# Nanobody variants against a DUF402 domain-containing protein

The target was a DUF402 domain-containing protein from a Chloroflexota bacterium.

Target sequence: MTPQRRFAAGEVVAWRNCPRDASGRHGPSFAIGMRVVRDEPGELVLYRGQGYPMRRRNSERGTVPGFRHQPVRRLLDGWAVVPEWSRSHVLLVMDPNGKHATSLFSNATTGAPEFWYVDLIGPVARRGACLDFLEDGLDVVIELDLRRWKFKDADELEWNVTNGVYNRAEADALYAEGEAAVAELIRSRARFEQWLAWTPDPSWEPPQMPAGWDAV

Starting nanobody (numbered sequentially, not by an antibody scheme): DVQLQESGGGSVQAGGSLTLSCTASGLDVDETSMGWYRQAPGKERELIATIISNGSTNYKDSVQGRFIITRDNTGDNTKSTVTLQMNRLKPEDTAVYYCNTLNFREAERTWGQGTRVTVSS

All structures and binding effects described here were computed, and should be read as plausible predictions rather than measurements.

## CDR2 and CDR3 along the target's strand and helix

The first variant carried G55R in the binder's CDR2, where glycine had only grazed target R147. Relative to the starting design, the mutation was predicted to favor complex formation, and the variant became the incumbent. R55 lay close to the like charge of R147, which offered no obvious benefit. Nearby, binder I52 gained packing on target V182 and I186, while binder N54 left I186 and binder S56 lost its hydrogen bond to the R147 backbone. The gain may have come from this resettling of the loop once position 55 had a side chain.

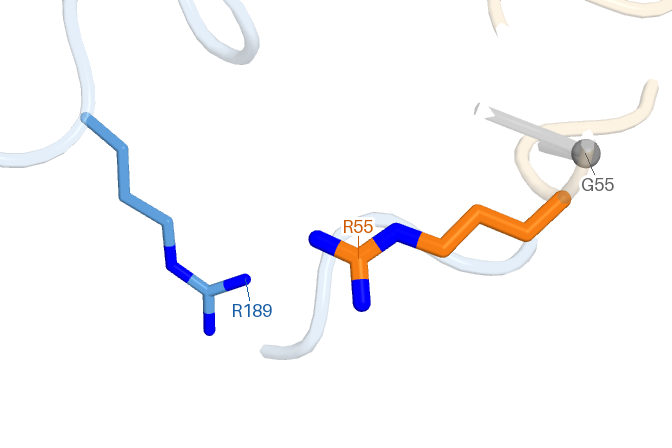
G55R near target R189, with the old side chain in gray, the new one in orange and target residues in blue. In every panel, a dashed line is a polar contact in that particular model; some don't hold up in repeat predictions, and the text doesn't count them.

S56L replaced a CDR2 serine that hydrogen-bonded to target W149 and to the backbone of target L146. Predicted binding worsened greatly. The leucine packed on target L146, W149, V182 and I186 and bonded to W149 through its backbone, and binder R55 picked up a bond to the L146 backbone. However, the serine's hydroxyl was gone, and binder I52 lost contact with I186. The added hydrophobic surface apparently could not make up for a small, well-placed polar group.

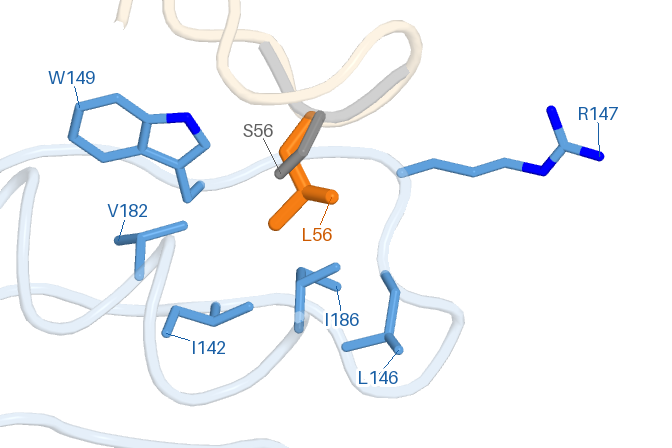
S56L among target I142, L146, R147, W149, V182 and I186.

A107L enlarged a CDR3 alanine that had no persistent contact with the target. Compared with the incumbent, it produced tighter predicted binding and was carried forward alongside G55R. L107 only brushed target A176, E177 and A180. Leucine may have lightly covered the alanines on this helix face, but such marginal contacts did not fully explain the gain.

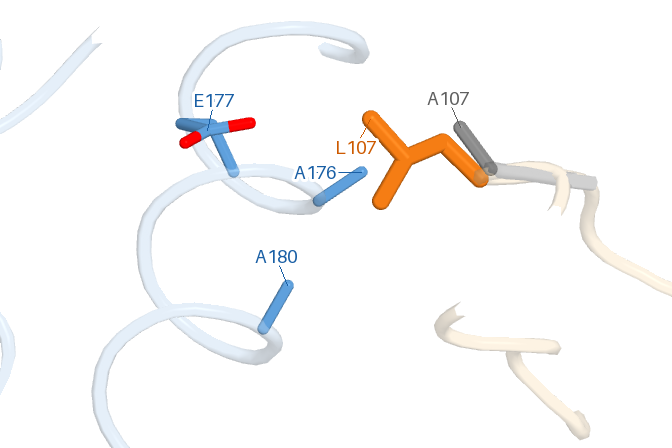
A107L beside target A176, E177 and A180.

T50Y altered a CDR2 threonine that rested against target W149 and E179. The prediction for this variant was that binding was sharply down. Y50 touched E179 but not W149. Binder I52 gained contact with E179, and binder S56 exchanged its side-chain hydrogen bond to W149 for a backbone one. In the binder's framework, E44 lost its salt bridge to target R168 and L47 came away from target F151. The ring was probably too large for the space between the target's strand and helix, and so disturbed contacts well beyond its own position.

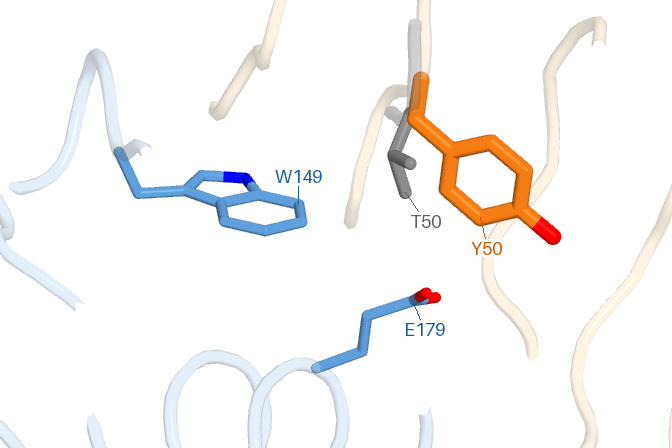
T50Y with target W149 and E179.

N58W exchanged another CDR2 residue that lay against target W149. This binder was predicted to be much looser than the incumbent. The tryptophan spread over target W149, K150 and F151, while binder L47 lost its packing on F151. The indole may have displaced an existing hydrophobic contact, and it lacked the compact amide that suits the polar edge of a strand.

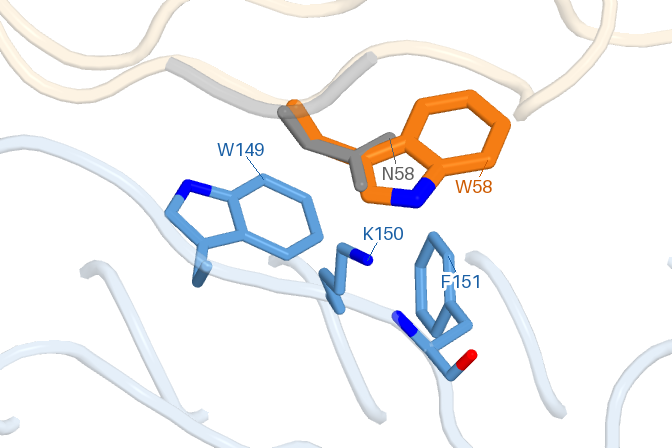
N58W alongside target W149, K150 and F151.

S56K returned to the binder serine that bonded to target W149 and the L146 backbone. Relative to the incumbent, it appeared in the model to strongly disfavor complex formation. The lysine lay along target L146, R147 and I186, made neither hydrogen bond, and brought its positive charge near target R189. Repulsion may have contributed, but the uncharged leucine had also fared badly, so loss of the small hydroxyl side chain was the likelier common cause.

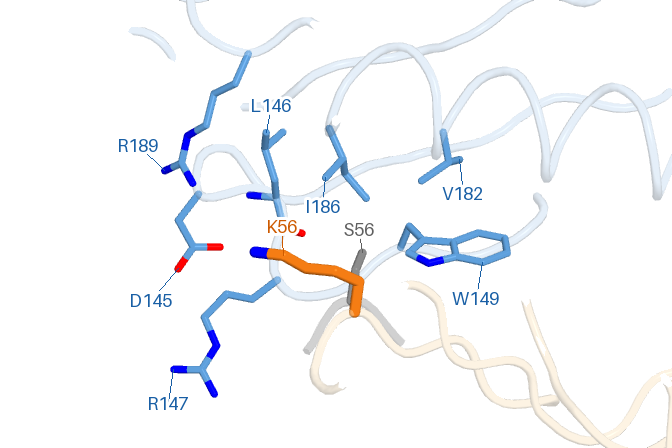
S56K among target D145, L146, R147, W149, V182, I186 and R189.

## CDR3 and CDR1 around target E179

L102Y changed a CDR3 leucine that packed against A176 and E179 on the target helix. Modelled binding worsened. Y102 retained contact with A176 but not E179, and binder R55 was no longer close to the like charge of target R147. A flat, longer ring presumably fitted this part of the helix less well than a branched aliphatic side chain.

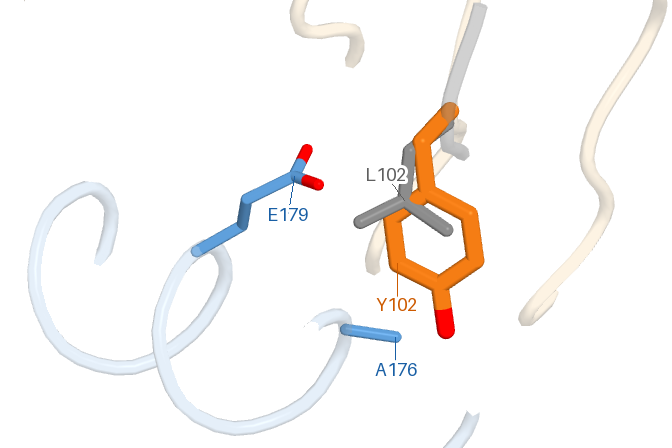
L102Y next to target A176 and E179.

R109W removed the CDR3 arginine that formed a salt bridge with target E179. Compared with the incumbent, it produced far looser predicted binding. The tryptophan made only glancing contact with target D172, A176 and E179, and the salt bridge from binder E44 to target R168 also disappeared. A neutral ring was probably a poor substitute for a positive charge on this acidic surface.

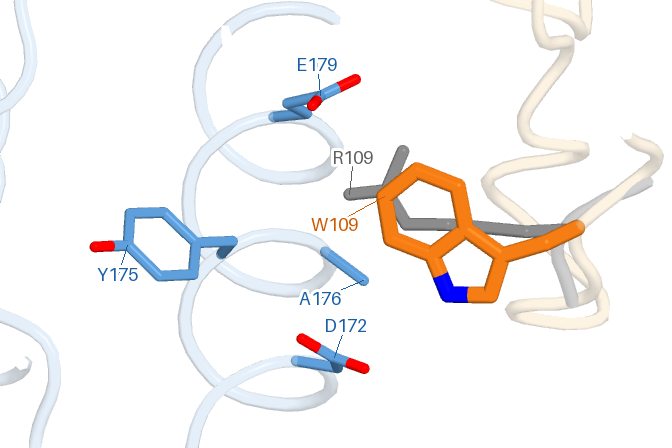
R109W near target D172, Y175, A176 and E179.

E106T replaced a CDR3 glutamate with no stable target contact. Here the prediction was that binding was essentially flat, and the incumbent was retained. The threonine found no lasting partner either, which suggested that this position contributed little to the interface.

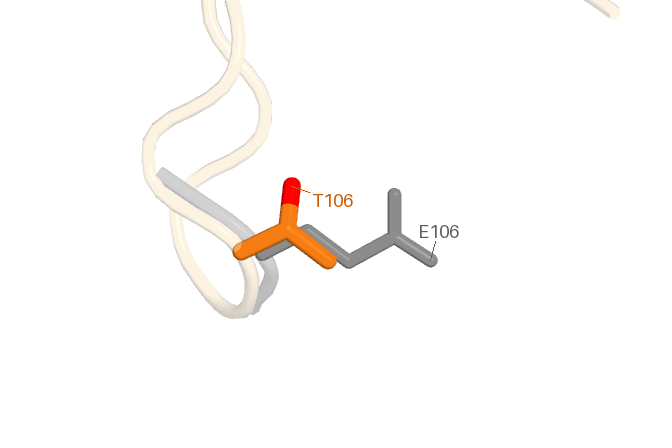
E106T, with no target residue close enough to be drawn.

L102G removed the binder side chain that lay on target A176 and E179. The resulting binder was expected to be far looser than the incumbent. The model could not place it on the target with confidence, so no new contacts could be assigned. Glycine would be expected to leave a gap against the helix and make CDR3 more flexible.

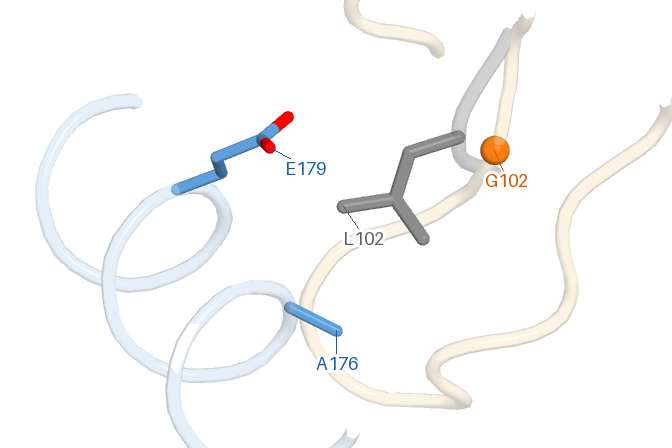
L102G laid onto the earlier design's pose, with target A176 and E179.

L102K put a long, positively charged side chain in place of the same leucine, next to target A176 and E179. The mutation was predicted to disfavor complex formation heavily. Again, no reliable binding arrangement emerged, even though the nearby glutamate might have seemed a natural partner for lysine. Taken with the tyrosine and glycine variants, this suggested that the site depended on leucine's size and nonpolar shape.

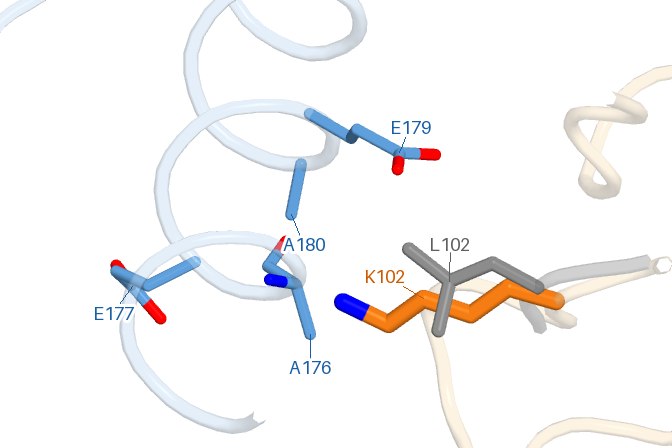
L102K laid onto the earlier design's pose, with target A176, E177, E179 and A180.

S33G truncated a CDR1 serine that hydrogen-bonded to target E179. Predicted binding held at about the incumbent's level, and the mutation was not adopted. G33 made only faint contact with the glutamate. The hydrogen bond thus seemed dispensable, perhaps because binder R109 still supplied E179 with a charged partner.

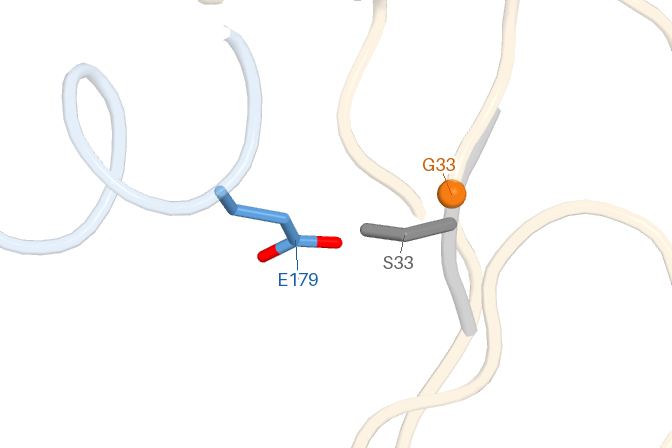
S33G beside target E179.

R109Y replaced that binder arginine, and its salt bridge to target E179, with a hydroxyl-bearing ring. Compared with the incumbent, it produced much looser binding in the model. Y109 packed on target A176 without engaging E179, and binder S56 lost its hydrogen bond to target W149. Both aromatic substitutions at this position gave up the ion pair, which was the most likely reason for their shared cost.

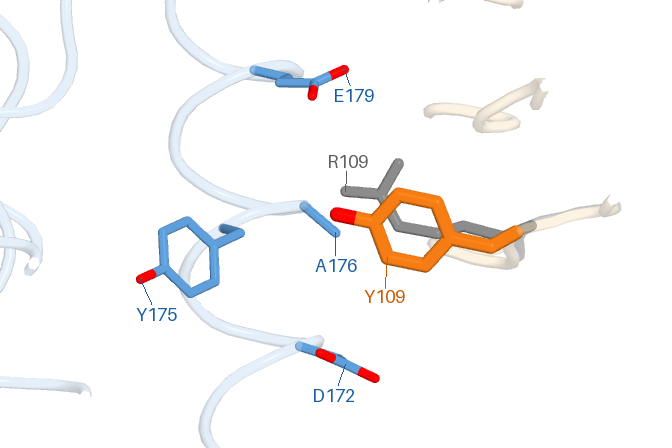
R109Y near target D172, Y175, A176 and E179.

## The flanks near target R147 and R187

R55Y revisited the CDR2 arginine introduced earlier, which sat near the like charge of target R147. The call for this variant was that predicted binding was up, and it became the incumbent, retaining A107L. Y55 packed on target L146 and R147. The ring probably kept the benefit of having a side chain here, while removing the repulsion and offering a flat surface to the leucine and arginine.

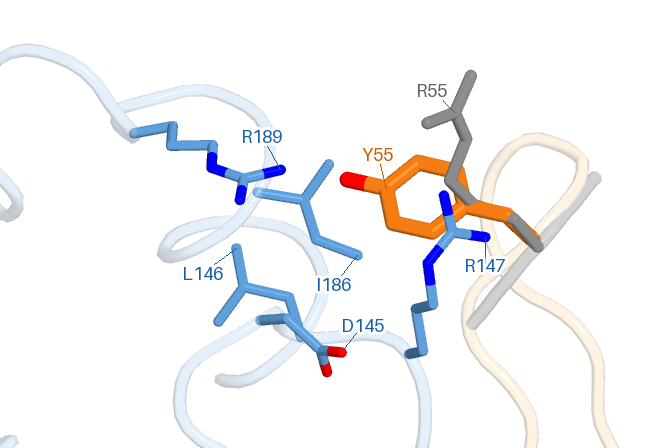
R55Y with target D145, L146, R147, I186 and R189.

F104W enlarged a CDR3 phenylalanine that covered target E179, A180 and A183. This binder was predicted to be roughly on par with the incumbent, which remained in place. W104 kept both alanine contacts and traded E179 for target R187. The larger ring seemed to move the contact along the helix without a net benefit.

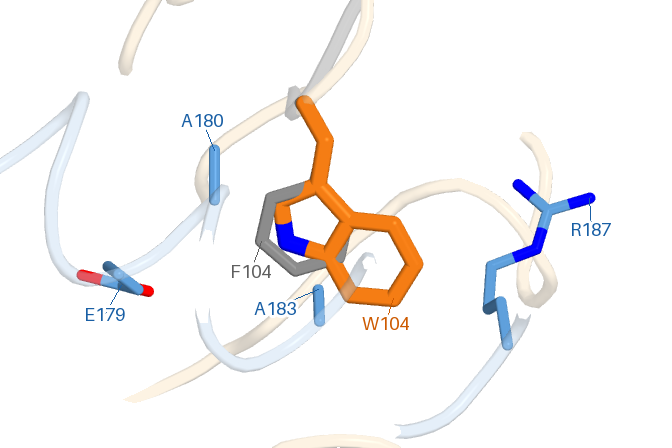
F104W against target E179, A180, A183 and R187.

F104T placed a small polar residue where the phenylalanine had rested on target E179, A180 and A183. Relative to the incumbent, it left modelled complex formation largely unaffected and was not carried forward. T104 still packed on both alanines and hydrogen-bonded to target R187. Binder R105 also came to lie against R187, despite their like charges. An aromatic ring was apparently unnecessary as long as the two alanines stayed covered.

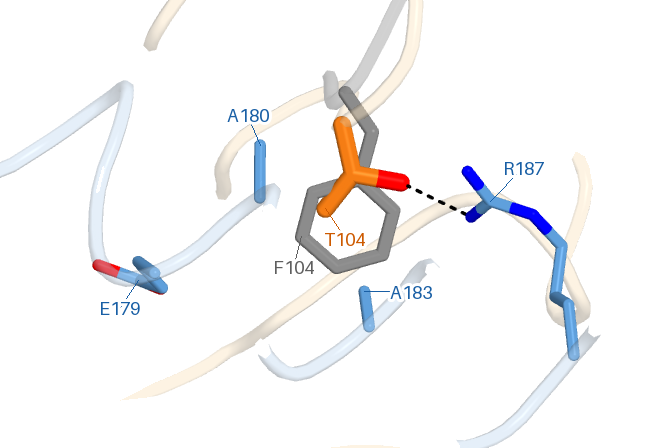
F104T against target E179, A180, A183 and R187.

F104R introduced a positive charge at the same site over target E179, A180 and A183. Predicted binding worsened markedly. R104 touched only A183, and the binder shifted on the target. Hydrogen bonds were lost from binder S33 to target E179, from binder S56 to target W149, and from binder T57 to the target R147 backbone. Unlike the three neutral residues, arginine left A180 uncovered, probably because its charge suited neither the alanine patch nor the neighboring target R187.

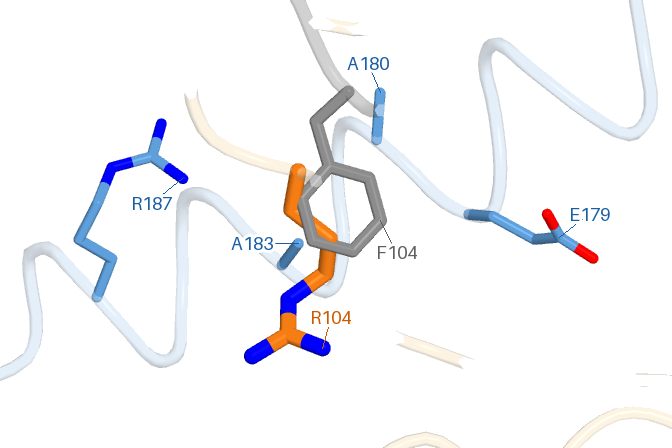
F104R near target E179, A180, A183 and R187.

## The interface as a whole

The best design differed from the start by G55Y, reached by way of arginine, and A107L. It was predicted to bind far better than the starting nanobody, and its interface was modelled with confidence.

Final sequence: DVQLQESGGGSVQAGGSLTLSCTASGLDVDETSMGWYRQAPGKERELIATIISNYSTNYKDSVQGRFIITRDNTGDNTKSTVTLQMNRLKPEDTAVYYCNTLNFRELERTWGQGTRVTVSS

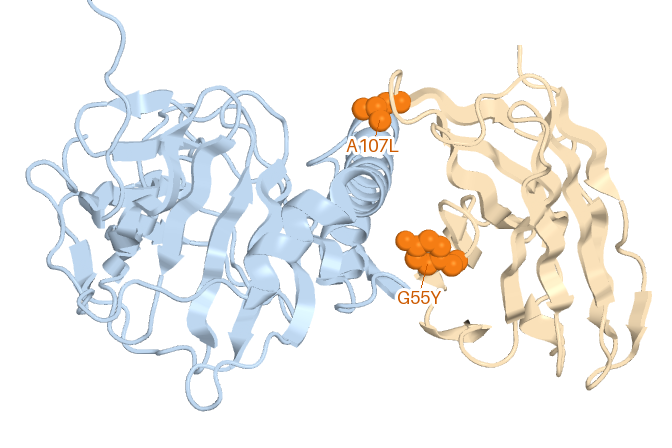
The final complex, with the target in pale blue, the binder in pale orange and the side chains that differ from the start as orange spheres.

The predictions favored a binder whose CDR2 ran along target residues 146 to 149. Binder T57 paired through its backbone with target R147 and W149, and binder I52 packed on target W149, V182, A183 and I186, although neither position was varied. Around them, the model preferred compact polar residues at binder positions 50, 56 and 58, namely threonine, serine and asparagine. Bulkier replacements were heavily penalized even when they touched more of the target. At binder position 55 it preferred a neutral aromatic ring lying on target L146 and R147.

On the target helix, the predictions favored leucine at binder position 102 against A176 and E179, and arginine at 109 to pair with E179. Binder position 104 accepted neutral residues of varied size that covered target A180 and A183, and leucine was preferred to alanine at 107. Binder positions 33 and 106 tolerated the single changes tried. The changes to avoid, by these predictions, were added bulk at binder positions 50, 56 and 58, loss of the leucine at 102 or the charge at 109, and a positive charge at 56, 102 or 104.